Variants of a helical minibinder against a PilZ domain-containing protein

The target was a bacterial PilZ domain-containing protein, and the binder was a minibinder of 92 residues. All binding effects described here were computed, as were the structures; none was measured.

Target sequence: MKEERRFPRASINTQYCLIGDRGGARGKAKNISPVGVFVHTGESMHVGDRVQINVHLPQYHGSVVSRAEVVWICPKHESCGDQGVGLKWIELSRSDVFRLDNFVRHYQEA
Starting binder sequence: MSEKDRKIAERIKKLVTKKYIKKTKEIIYSKGVAKKFANLLGEMYNDIIELSKENKLPPEVYELIASDVTAKVVDEYVKLIKERLAEEARNQ

Folding the sequences together gives this model.
Amino acid sequence: MKEERRFPRASINTQYCLIGDRGGARGKAKNISPVGVFVHTGESMHVGDRVQINVHLPQYHGSVVSRAEVVWICPKHESCGDQGVGLKWIELSRSDVFRLDNFVRHYQEA
Amino acid sequence: MSEKDRKIAERIKKLVTKKYIKKTKEIIYSKGVAKKFANLLGEMYNDIIELSKENKLPPEVYELIASDVTAKVVDEYVKLIKERLAEEARNQ
Repeated sequence: MKEERRFPRASINTQYCLIGDRGGARGKAKNISPVGVFVHTGESMHVGDRVQINVHLPQYHGSVVSRAEVVWICPKHESCGDQGVGLKWIELSRSDVFRLDNFVRHYQEA
Repeated sequence: MSEKDRKIAERIKKLVTKKYIKKTKEIIYSKGVAKKFANLLGEMYNDIIELSKENKLPPEVYELIASDVTAKVVDEYVKLIKERLAEEARNQ
């Protein structure tokens, strides 16, 4: 049985960027919601890490630019994908929450 | 994708990539560089959206442009930050 989520998620395959004062990284964001984003990354990360992230949204929806916190890490051998990381937004603006909620509720990939 | 759309997309990619690599170089030694670069990426996305809409490009073409340009500009940021850090380490 599929678990019911408090906030719906959209499946995406768009680019994200981690931006830091000492470096950065990019990769693919695989799903997104008003509460967070799941990404594939080659970076070594730990639960509780805080990052600056920019996630591209398809269909002219722009991007989400936010701080985020790692809340779980998918083990390499699990079905959630290679090196998957779940992030929650930190202080996402109210307008971005509404924009992202609207995107998630209406987005249909192909 | 039409050949017309493909040619327009290549022109937009080249124009925006060049513009934002230049802007990235201009800020790379600033204090708070990560925040400044994040703001530059926001400007870059707006430029790509405006150019894509002006040329009536389909959303999937816009997404290809945004992905390609973002990759190139972020890779440049990463390169430049590493060069800055290496320079700072040698001067200590």

In the starting model, binder helices 2 and 3 lay across the target's strands and the loop at P58, Q59 and Y60. From helix 2, A34 and F37 packed against the target's I19, Y45 against H56 and S63, and I49, S52 and K53 against Y60. From helix 3, Y62 covered H56 and Y60, E63 reached the 58–60 loop, S67 and T70 met Q15, and V74 sat on C17 and R26. D75 formed a salt bridge with R26, while I81 and L85 lay against R22.

The first variant carried the mutation E to R at position 63, on helix 3 of the binder. E63 had packed on the target's P58 and hydrogen-bonded through its side chain to the backbone of Q59. Predicted affinity fell far below that of the starting design, which remained the best design so far. R63 kept no steady contact with the target, probably because a longer side chain of opposite charge could not take over glutamate's role.

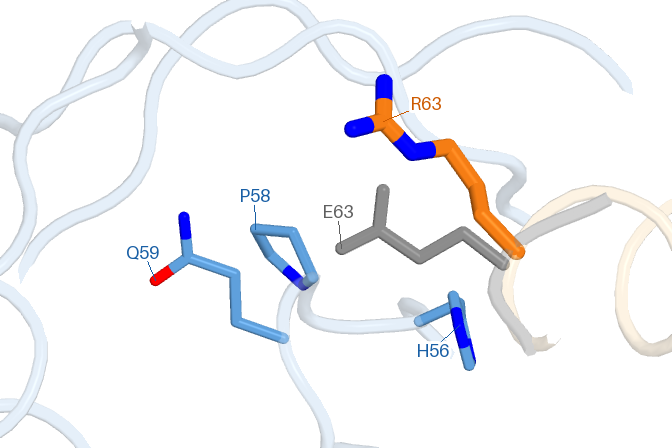
Close-up of E63R with target residues H56, P58 and Q59; the old side chain is gray, the new one orange and the target blue. Throughout, dashed lines are the polar contacts of just the one model drawn; the text goes by what most predictions agree on, which may be fewer bonds.

The next variant changed the same residue from E to N at position 63, again starting from the contacts with P58 and the backbone of Q59. It scored level with the best design so far, which was kept. N63 preserved both the packing and the side-chain hydrogen bond. The likely reason is that asparagine, though uncharged, is still a compact polar residue able to hydrogen-bond.

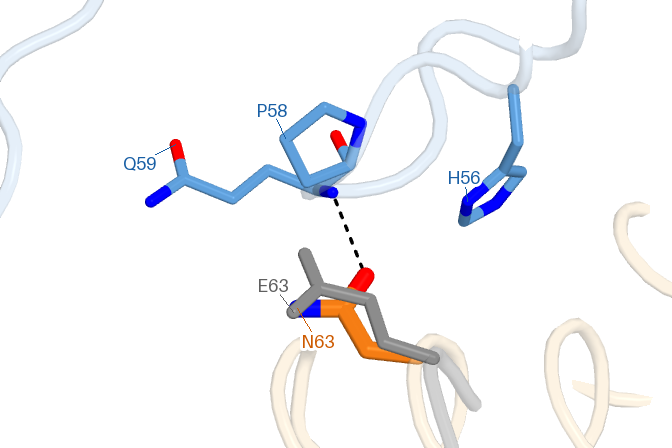
Close-up of E63N with target residues H56, P58 and Q59.

Three mutations were then combined: Y to S at position 45, Y to I at position 62 and L to E at position 85. Y45 had packed on H56 and S63, Y62 on H56 and Y60, and L85 on R22. The modelled interface deteriorated relative to the best design so far, and the variant was dropped. S45 only grazed S63 and I62 kept Y60 alone, while E85 added a salt bridge to R22. The pose also shifted, costing the binder's S52 and L57 their contacts with Y60 and T70 its contact with Q15. Loss of aromatic surface may have outweighed the new charge pair, but the three effects cannot be separated.

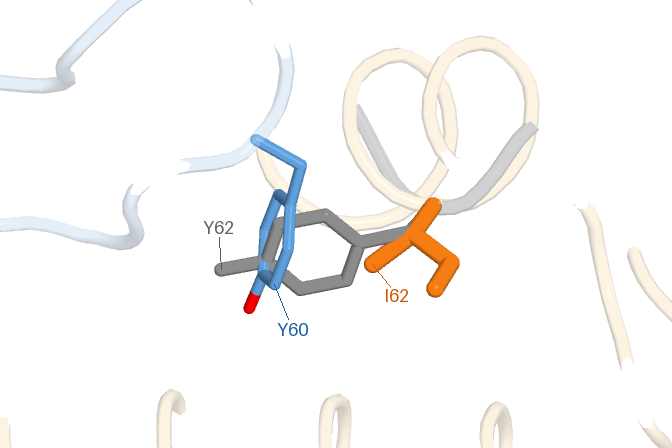
Close-up of Y62I, with the old binder laid onto the new pose, and target residue Y60.

At the start of helix 3, a single mutation took P to F at position 59, where proline had packed on the target's Y60. Predicted binding was essentially unchanged, so the best design so far stayed in place. F59 packed on Q59 as well as Y60. The extra aromatic surface was evidently tolerated, but the added contact brought no predicted gain.

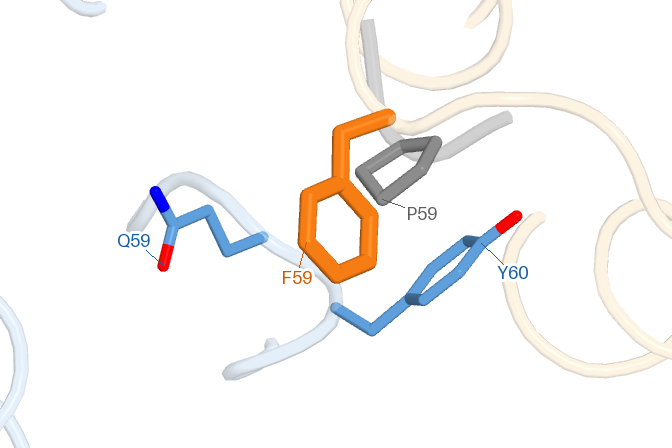
Close-up of P59F with target residues Q59 and Y60.

Another triple variant had A to L at position 34, F to Y at position 37 and L to A at position 85. A34 had packed on I19, G20 and D21 and given a backbone hydrogen bond to D21; F37 had packed on I19, and L85 on R22. This combination was predicted to impair binding compared with the best design so far, and it was not kept. L34 held its packing but lost the backbone bond, Y37 stayed on I19, and A85 made no steady contact. Alanine's smaller size probably explains the lost R22 contact, but not necessarily the whole decline.

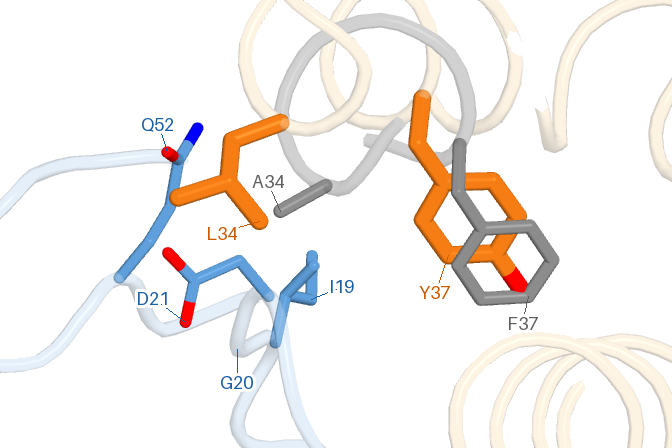
Close-up of A34L and F37Y with target residues I19, G20, D21 and Q52.

Y to L at position 45 was paired with L to K at position 57. Y45 had packed on H56 and S63, while L57, in the loop between the helices, had given a backbone hydrogen bond to Y60. The pair scored above the best design so far and replaced it, so both mutations were carried forward. L45 still covered H56 and S63, and K57 kept its backbone bond. P59 gained Q59 and T70 gained H56, though Y62 lost H56. Leucine may have supplied enough nonpolar surface at position 45, but this variant alone does not show which mutation helped.

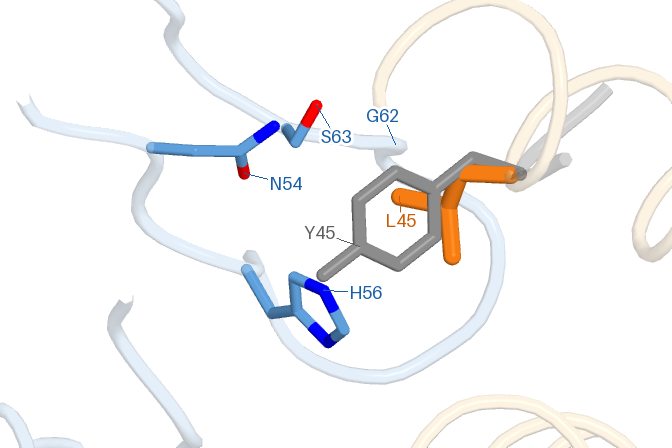
Close-up of Y45L with target residues N54, H56, G62 and S63.

From this new best, P to I at position 58 was joined by S to P at position 67. P58 had made only a marginal contact with Y60, while S67, on helix 3, had lain near Q15, to which it hydrogen-bonded in the starting model. The modelled interface deteriorated, and the best design so far was retained. I58 made no steady contact; P67 packed on H56 and gave a backbone hydrogen bond to Q15. Elsewhere, I49 lost Y60. Proline is a poor fit within most helices, a plausible cost here, although two mutations were tested together.

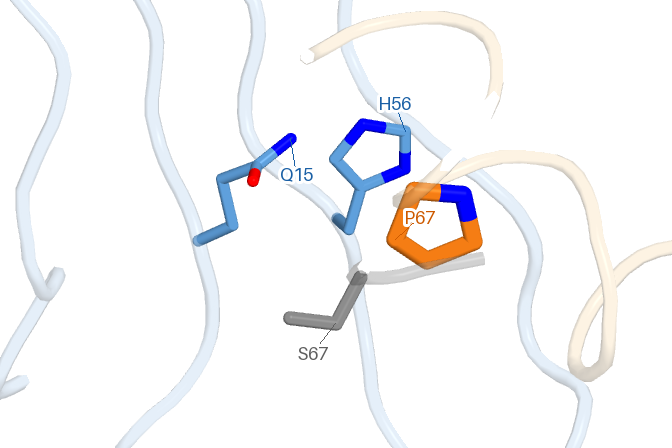
Close-up of S67P with target residues Q15 and H56.

A single mutation then took K to L at position 57, where lysine had given a backbone hydrogen bond to the target's Y60. The variant scored above the best design so far and took its place, which left Y45L as the only difference from the start. L57 kept the same backbone bond, L41 gained I19, and P59 lost Q59. Since either side chain allowed the bond, it does not account for the gain, and the other contact changes offer no clear explanation.

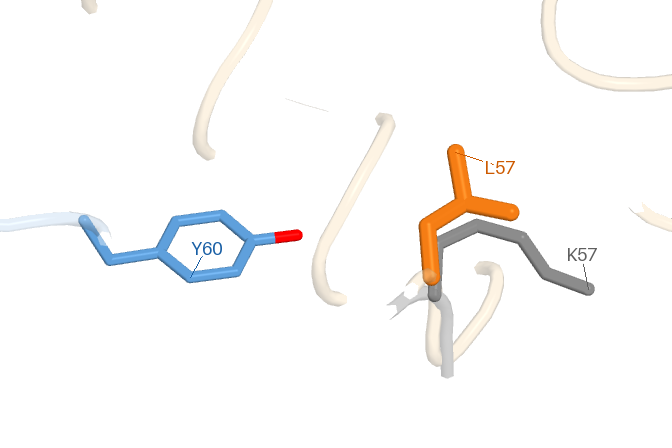
Close-up of K57L with target residue Y60.

Three mutations came next: A to L at position 38, L to Y at position 45 and Y to F at position 77. A38 had packed on Q52, L45 on H56, G62 and S63, and Y77 on I19, with a side-chain hydrogen bond to the backbone of G20. Predicted affinity rose, and all three were carried forward in a new best design. L38 now packed on C17, I19, Q52, I53, N54 and V65 and gave a backbone hydrogen bond to N54. Y45 hydrogen-bonded to Q15 while packing on H56 and S63, and F77 kept I19 but lost the G20 bond. The pose shifted too, with Y62 regaining H56 and A34 losing G20 and D21. Leucine's larger nonpolar surface at position 38 is a likely contributor, though it was not isolated.

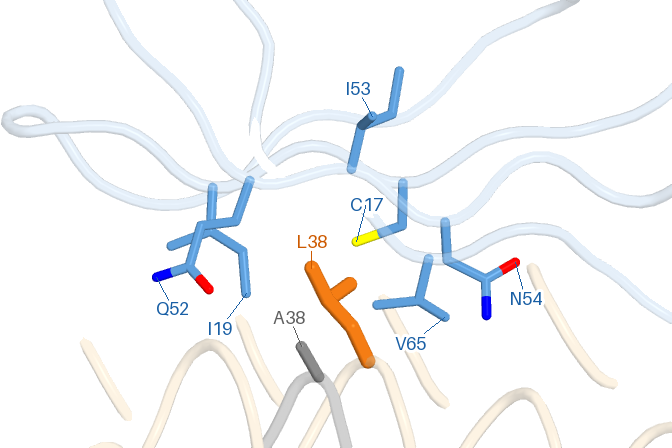
Close-up of A38L with target residues C17, I19, Q52, I53, N54 and V65.

On helix 3, V was changed to F at position 74, where valine had packed on C17 and R26. The computed result was about even with the best design so far, which was kept. F74 spread onto G24 and A25 as well, and E63 gained a hydrogen bond to H56, but V78 lost its contact with G24. The larger ring seems to have gained some contacts at the expense of another.

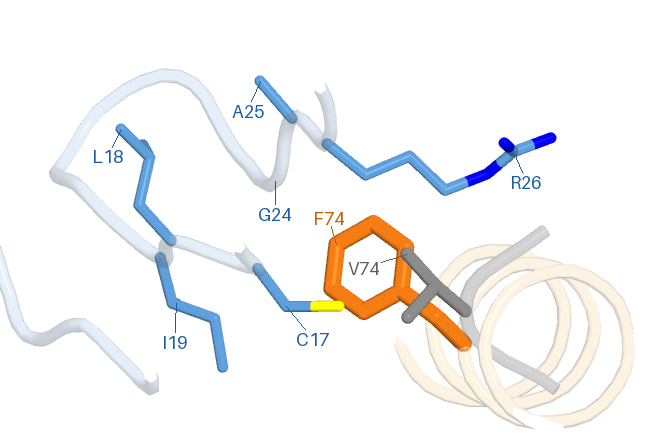
Close-up of V74F with target residues C17, L18, I19, G24, A25 and R26.

The same residue changed again in a pair: S to L at position 67 and V to S at position 74. S67 had lightly touched Q15 and K28, and V74 had packed on C17 and R26. The pair was expected to hurt binding severely, and the best design so far stood. L67 packed on Q15 and S74 kept both its partners, yet Y45, A66 and T70 all lost their hydrogen bonds to Q15. A bulky nonpolar leucine beside that polar residue may have disturbed them, but the two mutations were not separated.

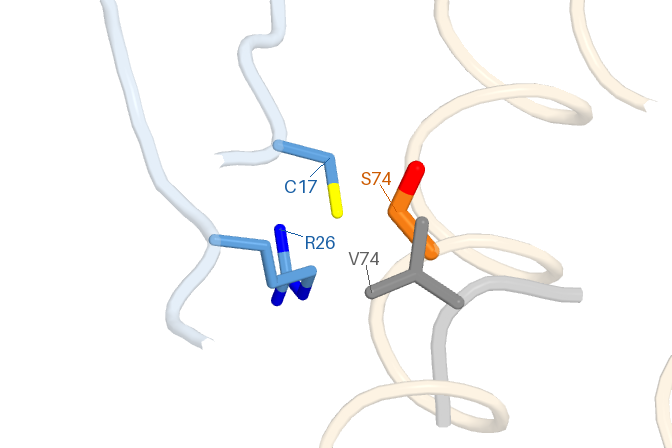
Close-up of V74S with target residues C17 and R26.

I to M at position 49 was combined with E to D at position 63. I49 had packed on Y60, and E63 had held P58 and the backbone of Q59. Predicted binding did not move appreciably from the best design so far, and neither mutation was adopted. M49 remained on Y60, while D63 kept the earlier contacts and added a hydrogen bond to the Q59 side chain. Both replacements preserved the original character, nonpolar at 49 and acidic at 63, which probably explains the tolerance.

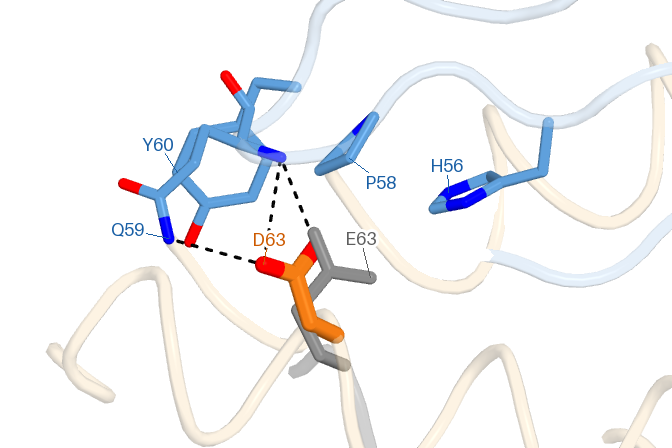
Close-up of E63D with target residues H56, P58, Q59 and Y60.

P to I at position 58 was now tested alone, in a loop position where proline had only brushed Y60. The variant matched the best design so far, which was left unchanged. I58 made the same slight contact. With so little interface at stake, the side chain's identity probably mattered little.

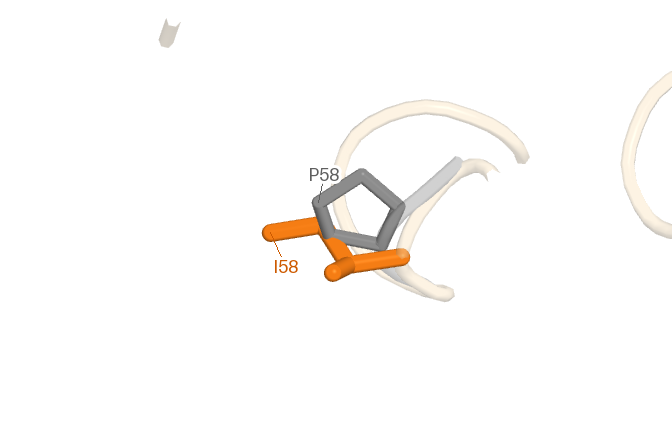
Close-up of P58I, with no target residue close enough to be drawn.

Two neighbors of Y60 were changed together, I to M at position 49 and P to F at position 59; both had packed on that tyrosine. The outcome was again a near tie, so the best design so far was kept. M49 held Y60, and F59 covered Q59 and Y60. E63 gained a hydrogen bond to H56, while Y62 lost its own to H56 and A66 lost its backbone bond to Q15. Y60 appears to accept varied nonpolar partners.

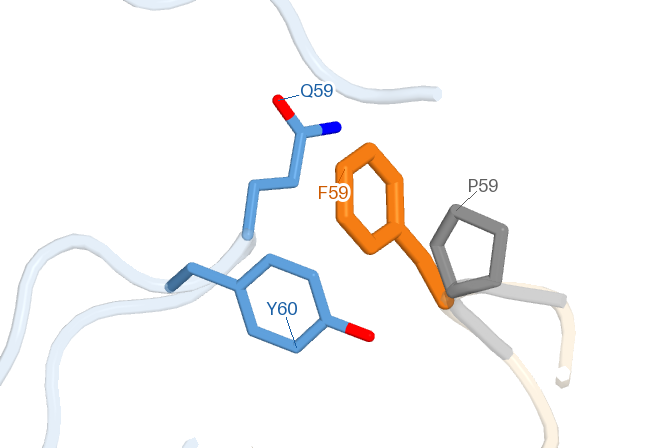
Close-up of P59F with target residues Q59 and Y60.

On helix 2, A to D at position 34 was paired with F to L at position 37. A34 had packed on I19 and F37 on C17. Predicted affinity fell sharply below the best design so far, and the pair was rejected. D34 still lay against I19, and L37 moved from C17 to I19, but Y45, A66 and T70 lost their hydrogen bonds to Q15. A charged aspartate against nonpolar I19 is a likely liability, although F37L may have contributed.

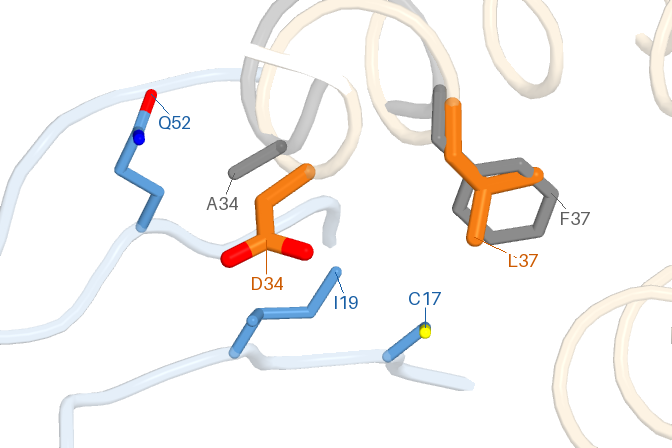
Close-up of A34D and F37L with target residues C17, I19 and Q52.

E to D at position 63 was then tried by itself, with glutamate's contacts to P58 and the backbone of Q59 as the reference. It scored on a par with the best design so far and was not carried forward. D63 packed on P58 and Q59 and retained the side-chain hydrogen bond to the Q59 backbone. The shorter acid evidently still reached the loop.

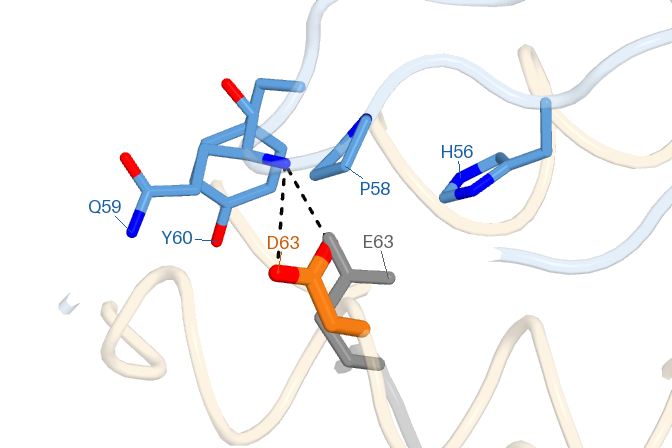
Close-up of E63D with target residues H56, P58, Q59 and Y60.

Y to K at position 62 came with A to N at position 66. Y62 had packed on H56 and Y60 and hydrogen-bonded to H56, while A66 had given a backbone hydrogen bond to Q15. The pair was predicted to impair binding badly, leaving the best design so far in place. K62 hydrogen-bonded to the backbone of Q59 but lost its contacts with H56 and Y60; N66 formed side-chain hydrogen bonds to Q15 and H56. Lysine's lack of an aromatic ring probably mattered, though N66 may also have done harm.

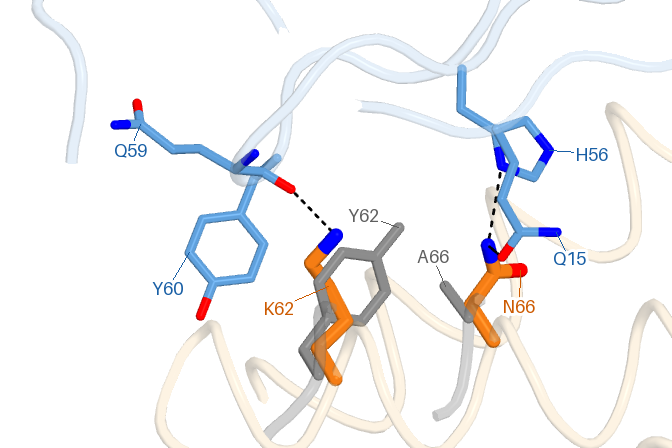
Close-up of Y62K and A66N with target residues Q15, H56, Q59 and Y60.

Another pair joined Y to I at position 45 with A to G at position 71. Y45 had hydrogen-bonded to Q15 and packed on H56 and S63, and A71 had packed on R26. The modelled interface deteriorated greatly, and the best design so far was not replaced. I45 packed on H56 and G62 without the Q15 bond, G71 offered R26 only a backbone hydrogen bond, and Y62 lost H56. Isoleucine cannot hydrogen-bond through its side chain, a possible part of the loss, but glycine's effect was not isolated.

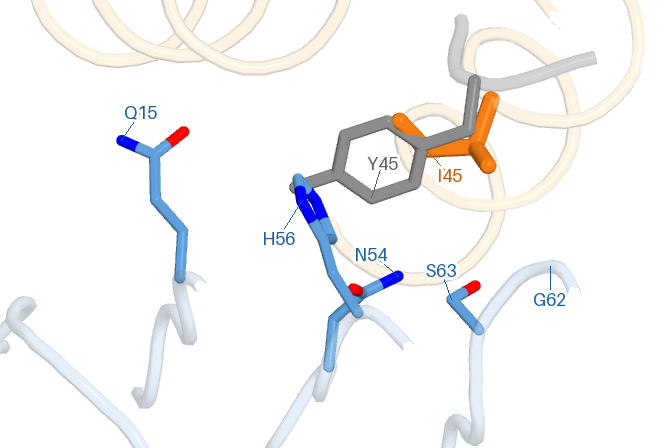
Close-up of Y45I with target residues Q15, N54, H56, G62 and S63.

The overall best was the variant that introduced A38L, L45Y and Y77F together. It differed from the starting design only by A38L and Y77F, and its predicted affinity was far higher.

Final binder sequence: MSEKDRKIAERIKKLVTKKYIKKTKEIIYSKGVAKKFLNLLGEMYNDIIELSKENKLPPEVYELIASDVTAKVVDEFVKLIKERLAEEARNQ

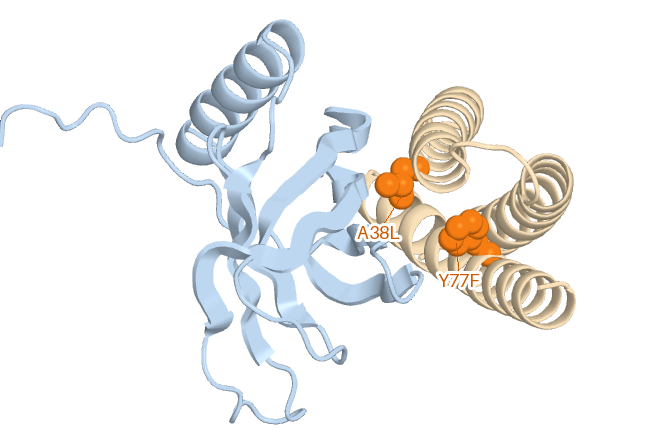
The whole final complex, with the target pale blue, the binder pale orange and the side chains that differ from the start shown as orange spheres.

For this target, the predictions favor a nonpolar helix 2 facing C17, I19, I53 and V65, with leucine at position 38 as the broadest contact, although its benefit was never isolated. Small, uncharged alanine at 34 and phenylalanine at 37 are the safer choices, since the combinations that altered them lost. Position 45 suits tyrosine, which can pack on H56 and hydrogen-bond to Q15; leucine also served in an earlier background, while serine and isoleucine appeared only in losing combinations.

On helix 3, tyrosine at 62 is favored for H56 and Y60, as both combinations that removed it lost. Position 63 needs a compact polar side chain that can hydrogen-bond to the Q59 backbone: glutamate, aspartate and asparagine were comparable, whereas arginine alone was strongly unfavorable. Serine at 67 is best left in place, given the losses that accompanied proline and leucine. Valine or phenylalanine suits 74, and alanine at 71 is the cautious choice. The salt bridge from D75 to R26 is worth keeping, though it was never tested.

Around Y60, positions 49 and 59 accept different nonpolar residues, position 58 is permissive, and leucine is preferred over lysine at 57. The main things to avoid are positive charge at 63, and probably also charge against I19 and changes that disrupt the hydrogen bonds to Q15.